The target is the KANL3/Tex30 alpha/beta hydrolase-like domain-containing protein.

Target sequence: MPQDDELPTPRGPARADQDDELPTPRGPARVDTDVPTGAPSALLVLGHGAGGDVDAPDLRALRDAAVGAGLVVARVTQPYRVAGRRAPAPAGHLDEAWTAVLAVLRQRHPGVPLLVGGRSSGARVACRTAPAVGAAGVVALAFPLHPPSSPERSRAAELATGLPTLVVNGDRDPFGVPEPGPGVSVVTRPGERHDLRKDPAGTAALVCDWLHSQAWTQT

Starting nanobody, numbered sequentially along its chain: QVQLAETGGGLVQPGGARTLSCAASESNIRFATMGWYRQAPGKPRELVAEIIGNVYPRYGDSLKGRFTISRDNAANTVNLQMNNLAPEDTALYYCNAIRFRGVNVYEYWGQGTQVTVSS

The two are predicted to dock like this:
């Protein structure tokens, strides 16, 4: 019988004391960091959506494209998701945990601009906290402008970050599409819905072109 | 002011082919995307094809394989080769481009060129 492939043993699972699990006032968060070749041009930190995780297709595609463009990319799993809950914590708890993680990540990557972003509820967290955490720019994927059933309950004020901000939404997103504003660029993706799943690679390429236009890529 | 100019429209028989071309009026502008949309009577405008960033093409869901987009970034032109045309392809075809400048997104549309596939 052929012997079992000795699979190259993955280095075993991450230990609880590794630097990819960080304490926050709301419990531990998890951080998945991907580094580029050469000297990084910026640090991009990304949050996930409500009930989701950092493996959403648009977040993975953006991580791959941004690392290829010379950025360090850190994807942050909120404490409620680390704890196995799908119902998101209150917005203030999300912001507090996120801010604590960013303080650590900035110290780990000194000398490069901090860029913050995420998808859906994670995009809102990034927008709300960006000035206070010292971000240089914001990337918001599928920004949930309003609940689908309540267009009058707008969250547009969260986009007033005072920083260069890119919003990328599907044109069929039932959470709406924000209007552009001072410092806020809005691009729609034709045929995309809230999950941006039809062409995540194209969405990521568009974001990286914007990052380039802001001089945040290696090339 | 930047303008996009389409050429290549007209009447074509079913099964035929056409190449649409679009040129930007200025050559010193870097566009994030260039591409083609179409609008048939009574229908919403839809993506036909676009090239994003470093020549990453995207096609509309039902158009892949029959249409080919190409882009010359130095000349700021984009071409759409359309093969095996059917009456369903009859539409006004618009050139589109997006540019990032500072913190703003600028979107440009041509006036459109009509393609009519007669049966």
């Amino acid at each position: 019988m052929p012997q079992d492939d000795e699979l190259p043993t993955p280095r075993g699972p991450a230990r609880a004391d590794q630097d990819d699990e960080l304490p926050t006032p709301r419990g531990p968060a998890r951080v998945d960091t991907d580094v580029p070749t050469g000297a990084p041009s910026a640090l991009l930190v990304l949050g996930h959506g409500a009930g989701g995780d950092v493996d959403a297709p648009d977040l993975r595609a953006l991580r791959d494209a941004a690392v290829g463009a010379g950025l360090v990319v850190a994807r942050v799993t909120q404490p409620y998701r680390v704890a196995g809950r799908r119902a998101p914590a209150p917005a203030g708890h999300l912001d507090e945990a996120w801010t604590a993680v960013l303080a650590v990540l900035r110290q780990r990557h000194p000398g490069v601009p901090l860029l913050v972003g995420g998808r859906s509820s994670g995009a809102r967290v990034a927008c709300r906290t960006a000035p206070a955490v010292g971000a240089a720019g914001v990337v918001a994927l599928a920004f949930p402008l309003h609940p689908p059933s309540s267009p009058e309950r707008s969250r547009a004020a969260e986009l007033a970050t005072g920083l260069p901000t890119l919003v990328v939404n599907g044109d069929r997103d039932p959470f709406g599409v924000p209007e552009p504003g001072p410092g806020v660029s809005v691009v729609t993706r034709p045929g995309e819905r809230h999950d941006l799943r039809k062409d995540p690679a194209g969405t990521a390429a568009l974001v990286c072109d914007w990052l380039h236009s802001q001089a945040w890529t290696q090339t | 002011q930047v303008q996009l100019a389409e050429t290549g429209g007209g009447l074509v028989q079913p099964g035929g082919a056409r190449t649409l071309s679009c040129a930007a009026s200025e050559s010193n502008i870097r566009f994030a995307t260039m591409g083609w949309y179409r609008q048939a009577p009574g229908k919403p405008r839809e993506l036909v094809a676009e090239i994003i960033g470093n020549v990453y093409p995207r096609y509309g869901d039902s158009l892949k394989g029959r249409f080919t987009i190409s882009r010359d970034n130095a000349a700021n032109t984009v071409n759409l080769q359309m093969n095996n045309l059917a009456p369903e392809d009859t539409a006004l075809y618009y050139c589109n481009a997006i540019r990032f400048r500072g913190v703003n997104v600028y979107e440009y549309w041509g006036q459109g060129t009509q393609v009519t596939v007669s049966s």

Every binding outcome here is judged from a predicted structure, so structures and outcomes alike are computed, not measured.

Say we engineer G53K+R58Y into the binder. Gain, loss, or no real change in binding?

Prediction: A large loss. In the binder's CDR2, Gly53 has no steady contact, while Arg58, though near target Arg189, forms a salt bridge with Asp199 and hydrogen-bonds to the Pro190 backbone. The variant cannot be placed reliably. Losing arginine's charge is a plausible cause, but Lys53 may contribute. The starting design remains the parent sequence, which only an improved variant replaces.

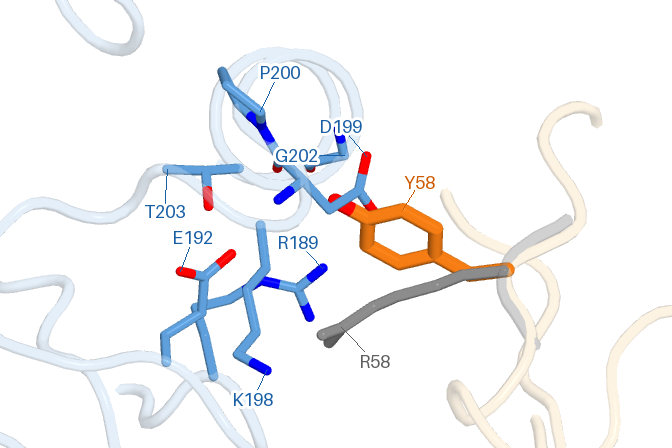
R58Y near target Arg189 and Asp199, with the old side chain gray, the new one orange and target residues blue. Only one of the repeated predictions is pictured each time, with dashes for its possible hydrogen bonds; only those that persist from model to model count as bonds in the text.

Is V105Q something I'd regret ordering, binding-wise?

Prediction: Probably; modelled binding gets far worse. Binder Val105, in CDR3, rests against the target's strand residues Ser185 and Val187. With glutamine, no dependable pose emerges, suggesting that a longer, polar side chain suits this surface poorly.

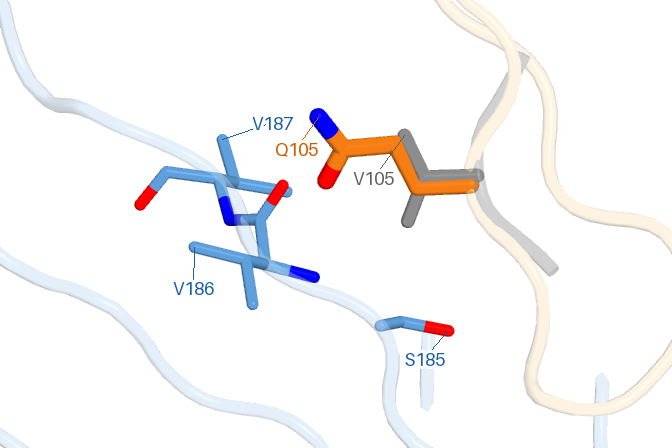
V105Q beside target Ser185, Val186 and Val187.

Does the R58K+F100S variant bind less or more avidly than the parent sequence?

Prediction: Far less avidly, with no convincing modelled complex. The binder's CDR3 Phe100 lies against target Leu166, Val187, Leu206, Asp209 and Trp210, a mostly hydrophobic patch that little serine could hardly cover. Lysine at binder position 58 keeps the charge but lacks arginine's branched hydrogen-bonding group. Either substitution could be responsible.

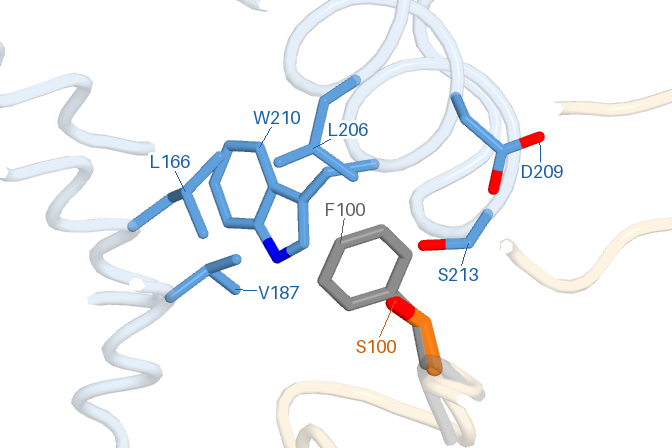
F100S among target Leu166, Val187, Leu206 and Trp210.

Suppose we introduce G53A+Y56T. Gain, loss, or no real change?

Prediction: A gain, and both substitutions are carried forward. Binder position 53 still has no steady contact. Tyr56 hydrogen-bonds to target Asp199 and touches the helix at Ala201 and Gly202; threonine gives that up. Binder Val55 now meets Ala201, while binder Glu50 comes near the similarly charged Asp199. CDR2 may settle better without the bulky ring, though this round cannot separate the two changes.

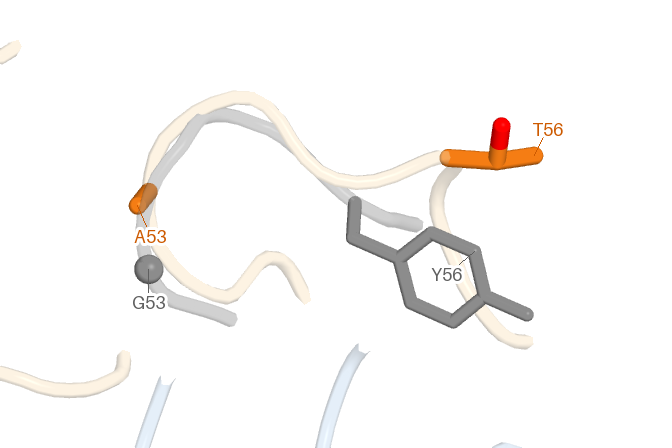
Y56T and G53A, with no target residue close enough to draw.

Would I regret ordering R30D+A32P?

Prediction: Probably; expected binding falls steeply, and the binder finds no reliable position. In CDR1, Arg30 forms a salt bridge with the target's helical Asp209 and leans on His212, while binder Ala32 also touches Asp209. Aspartate would turn that attraction into repulsion, and proline could distort the loop.

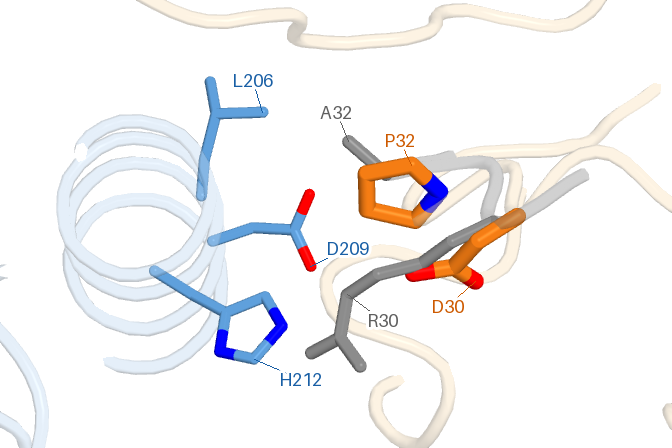
R30D and A32P near target Leu206, Asp209 and His212.

Can you tell me whether P57K binds less or more avidly than the parent sequence?

Prediction: Less avidly in the model. Neither proline nor lysine at this CDR2 position steadily touches the target. Nearby, binder Val55 loses target Ala201 and binder Ala53 gains target Asp209, so proline's rigidity may help by shaping the loop.

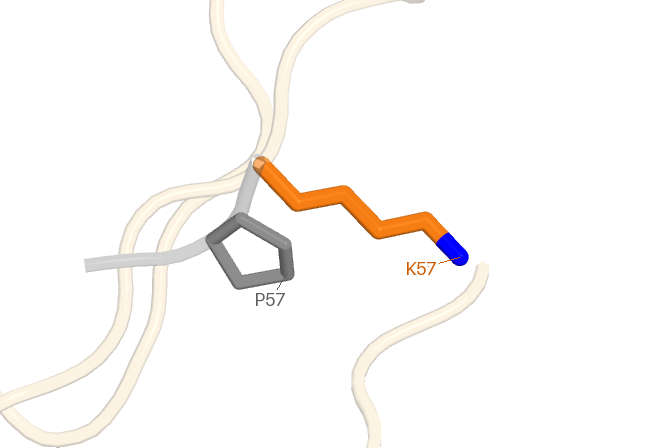
P57K, with no target residue near enough to show.

Say we build in I98Y+G102A. Gain, loss, or no real change?

Prediction: A large loss, leaving the pose uncertain. In the binder's CDR3, Ile98 only grazes target Val187, and Gly102 makes a backbone hydrogen bond to target Gln214. Tyrosine may crowd the interface, or alanine may resist a turn that glycine allows; their effects are not separated.

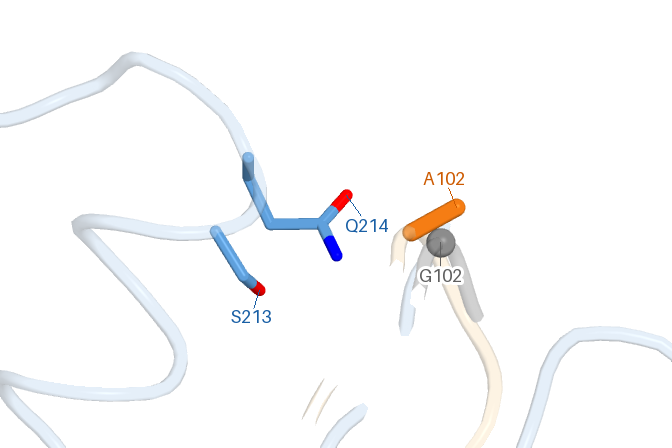
G102A beside target Ser213 and Gln214.

Is R58Y+G102S an order I'd regret?

Prediction: Probably; computed binding is much weaker, with no trustworthy pose. In the parent sequence, binder Arg58 contacts target Pro190 and Asp199, and binder Gly102 bonds to target Gln214. Tyrosine removes a positive charge beside an acid, and serine restricts the backbone. Either or both could matter.

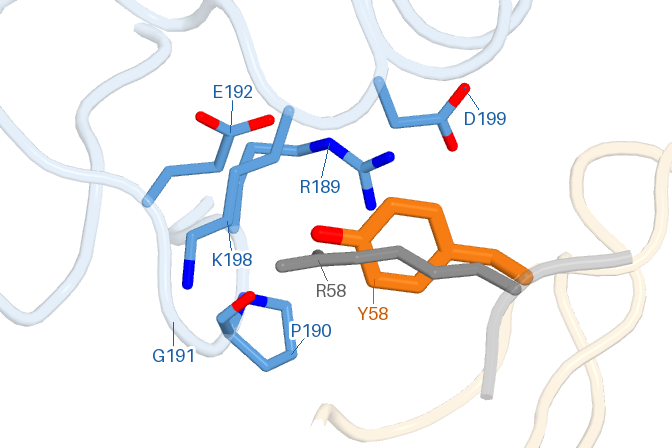
R58Y near target Arg189, Pro190 and Asp199.

Will R58K+I98P bind less or more avidly than the parent sequence?

Prediction: Far less avidly, and the model settles on no clear complex. Lysine may not reproduce binder Arg58's hydrogen bond to the target's Pro190 backbone. Binder Ile98 has little contact with target Val187 to lose, but proline removes a backbone hydrogen-bond donor and could disturb the base of CDR3.

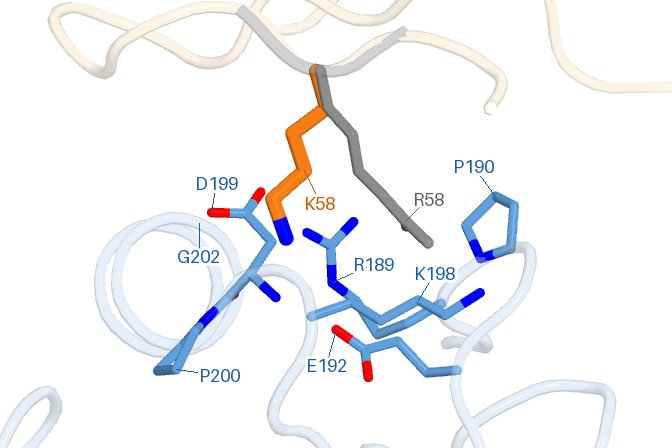
R58K near target Arg189, Pro190 and Asp199.

Say we engineer E107H into the binder. Gain, loss, or no real change?

Prediction: A gain, so His107 joins the parent sequence. In CDR3, Glu107 has no steady partner, whereas histidine brushes the target's strand at Val186. So light a contact explains little; removing a negative charge may also help.

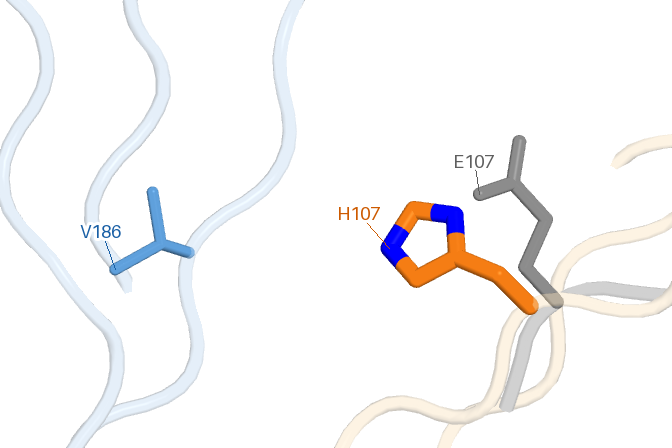
E107H beside target Val186.

Binding-wise, would I regret ordering F100Y?

Prediction: Probably; modelled binding drops sharply and the placement becomes unreliable. Tyrosine adds only a hydroxyl to binder Phe100, but that ring sits among target Leu166, Val187, Leu206 and Trp210. The patch seems to lack either room or a hydrogen-bond partner for a polar tip.

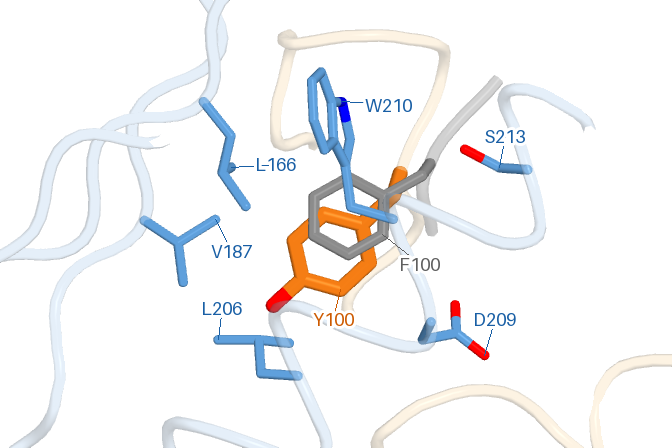
F100Y among target Leu166, Val187, Leu206 and Trp210.

Does T33S+V105Q bind less or more avidly than the parent sequence?

Prediction: Far less avidly, in a shifted modelled pose. Binder position 33, in CDR1, loses its faint touch on target Leu206, and position 105 trades packing on target Ser185 for glancing contacts with Val187 and Leu206. Binder Arg30 and Ala32 leave target Asp209, which pairs with binder Arg99 instead, while binder Phe31 meets target Ala69 and takes over His212. Since V105Q is damaging alone, it probably contributes here.

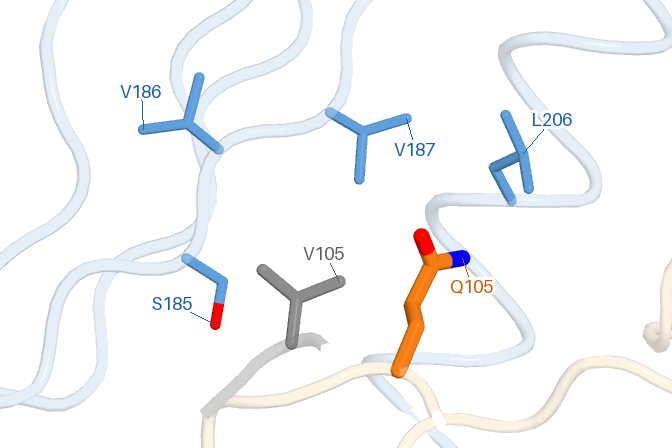
V105Q near target Ser185, Val187 and Leu206.

Suppose we make V105Y. Gain, loss, or no real change?

Prediction: A large loss, without a credible pose. Binder Val105 sits against target Ser185, where an aromatic ring may be too bulky. Together with the glutamine result, this suggests a preference for a compact, beta-branched residue beside the strand.

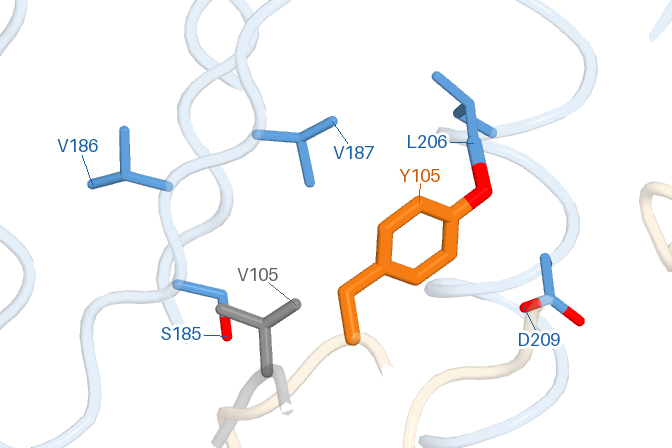
V105Y near target Ser185, Val187 and Leu206.

Is V103P something I'd regret ordering?

Prediction: No, it improves expected binding and is kept. In CDR3, Val103 touches target Gly183 and makes a backbone hydrogen bond to Ser185. Proline retains that bond, adds one to Trp210, and nestles against Pro164 and Gln214 instead of Gly183. Binder Gly102 and Val105 also gain backbone hydrogen bonds, to target Ser213 and Ser185 respectively. The ring plausibly holds CDR3 in a shape that fits both strand and helix.

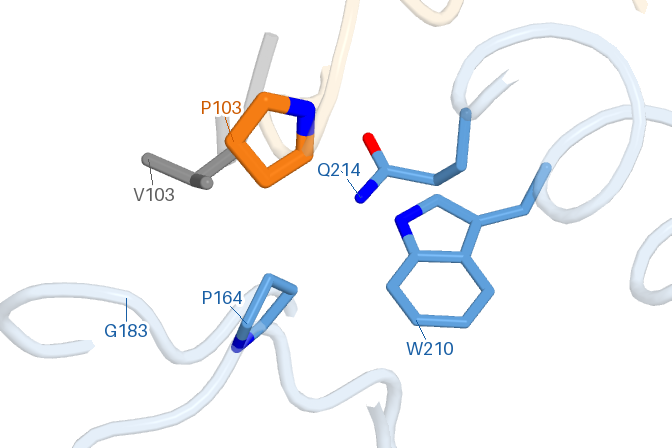
V103P among target Pro164, Gly183, Trp210 and Gln214.

May I ask whether I52L+P103V binds less or more avidly than the parent sequence?

Prediction: Far less avidly, as computed. The binder's CDR2 Ile52 spans target Gly202, Ala205 and Leu206, but leucine reaches only Leu206. Restoring binder Val103 forfeits the contacts with target Trp210 and Gln214 and the neighbors' added backbone bonds. The previous round implicates that reversal, and leucine's different branching may add to the cost.

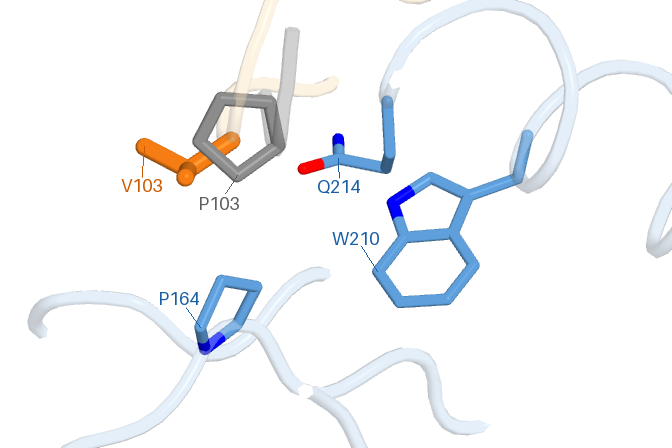
P103V near target Pro164, Trp210 and Gln214.

Say we put T56Y into the binder. Gain, loss, or no real change?

Prediction: A loss. Binder Tyr56 recovers its hydrogen bond to target Asp199 and its packing on Ala201 and Gly202, and binder Arg58 regains its salt bridge. However, binder Ala32 cedes its contact with target Asp209 to binder Ala53, and CDR3 Gly102 loses its bond to target Ser213. The ring may buy local contacts at the expense of overall fit, which supports a role for Y56T in the earlier gain.

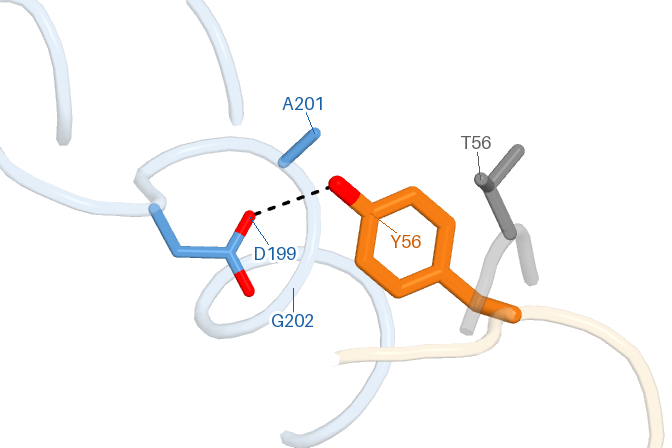
T56Y beside target Asp199, Ala201 and Gly202.

Would ordering T33L+N54G be cause for regret?

Prediction: No, modelled binding improves, and both substitutions are retained. Binder Thr33 scarcely reaches target Leu206, whereas the longer, nonpolar leucine packs against it. CDR2 position 54 has no steady contact either way. Binder Ile52 loses target Ala205, and binder Phe100 loses target Leu166. The new hydrophobic contact may outweigh those losses, although glycine's flexibility could also help.

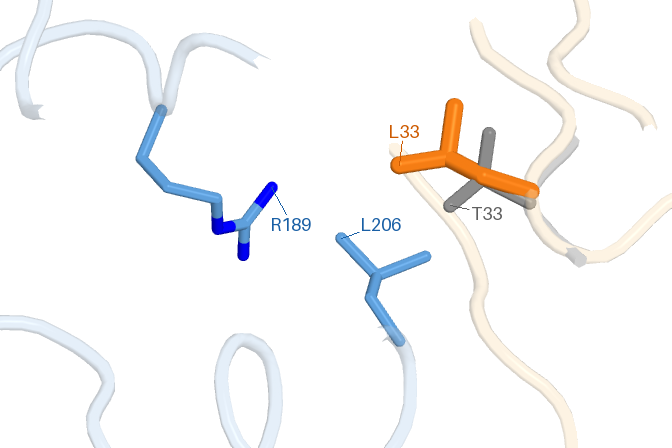
T33L near target Arg189 and Leu206.

Does E50N+N104S bind less or more avidly than the parent sequence?

Prediction: Far less avidly, with no secure modelled pose. The binder's CDR2 Glu50 forms a salt bridge with target Arg189, despite lying near the acidic Asp199, and neutral asparagine cannot keep that pairing. CDR3 Asn104 only skims target Ser185. The lost bridge is the likelier cause, but neither substitution is tested alone.

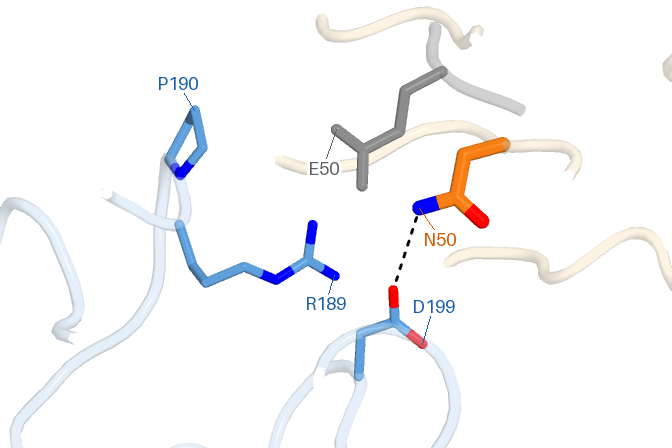
E50N near target Arg189, Pro190 and Asp199.

The best design carries T33L+G53A+N54G+Y56T+V103P+E107H and is predicted to bind far better than the start, with a confidently modelled interface.

Final sequence: QVQLAETGGGLVQPGGARTLSCAASESNIRFALMGWYRQAPGKPRELVAEIIAGVTPRYGDSLKGRFTISRDNAANTVNLQMNNLAPEDTALYYCNAIRFRGPNVYHYWGQGTQVTVSS

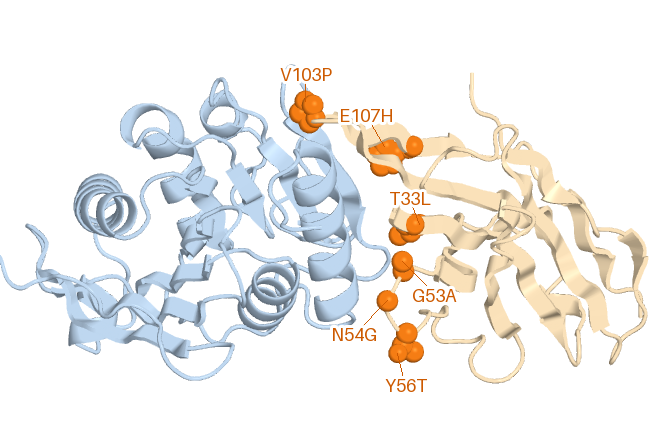
The final complex, with the target pale blue, the binder pale orange and side chains that differ from the start as orange spheres.

The predictions favor a binder that covers the target's hydrophobic patch around Val187, Leu206 and Trp210 with nonpolar side chains: phenylalanine at 100, supported by isoleucine at 52 and leucine at 33. In CDR3, they favor Gly102, Pro103 and a compact Val105, whose backbones hydrogen-bond to the target's strand and helix, with His107 bonding to the backbone of target Val186.

Around this core, the favored design pairs charges: binder Arg30 with target Asp209, binder Glu50 with target Arg189, and framework Asp61 with target Lys198. Binder Arg58 lies against target Asp199 and bonds to the Pro190 backbone, while framework Tyr37 and Leu47 pack against that proline. CDR2 does better with a small threonine at 56 and proline at 57.

The predictions argue against a hydroxyl on the ring at binder position 100, long or bulky residues at 105, and tyrosine at 56 despite its extra contacts. Replacing binder Arg30, Glu50, Ile52, Arg58 or Gly102 also looks risky, although that evidence comes entirely from paired substitutions.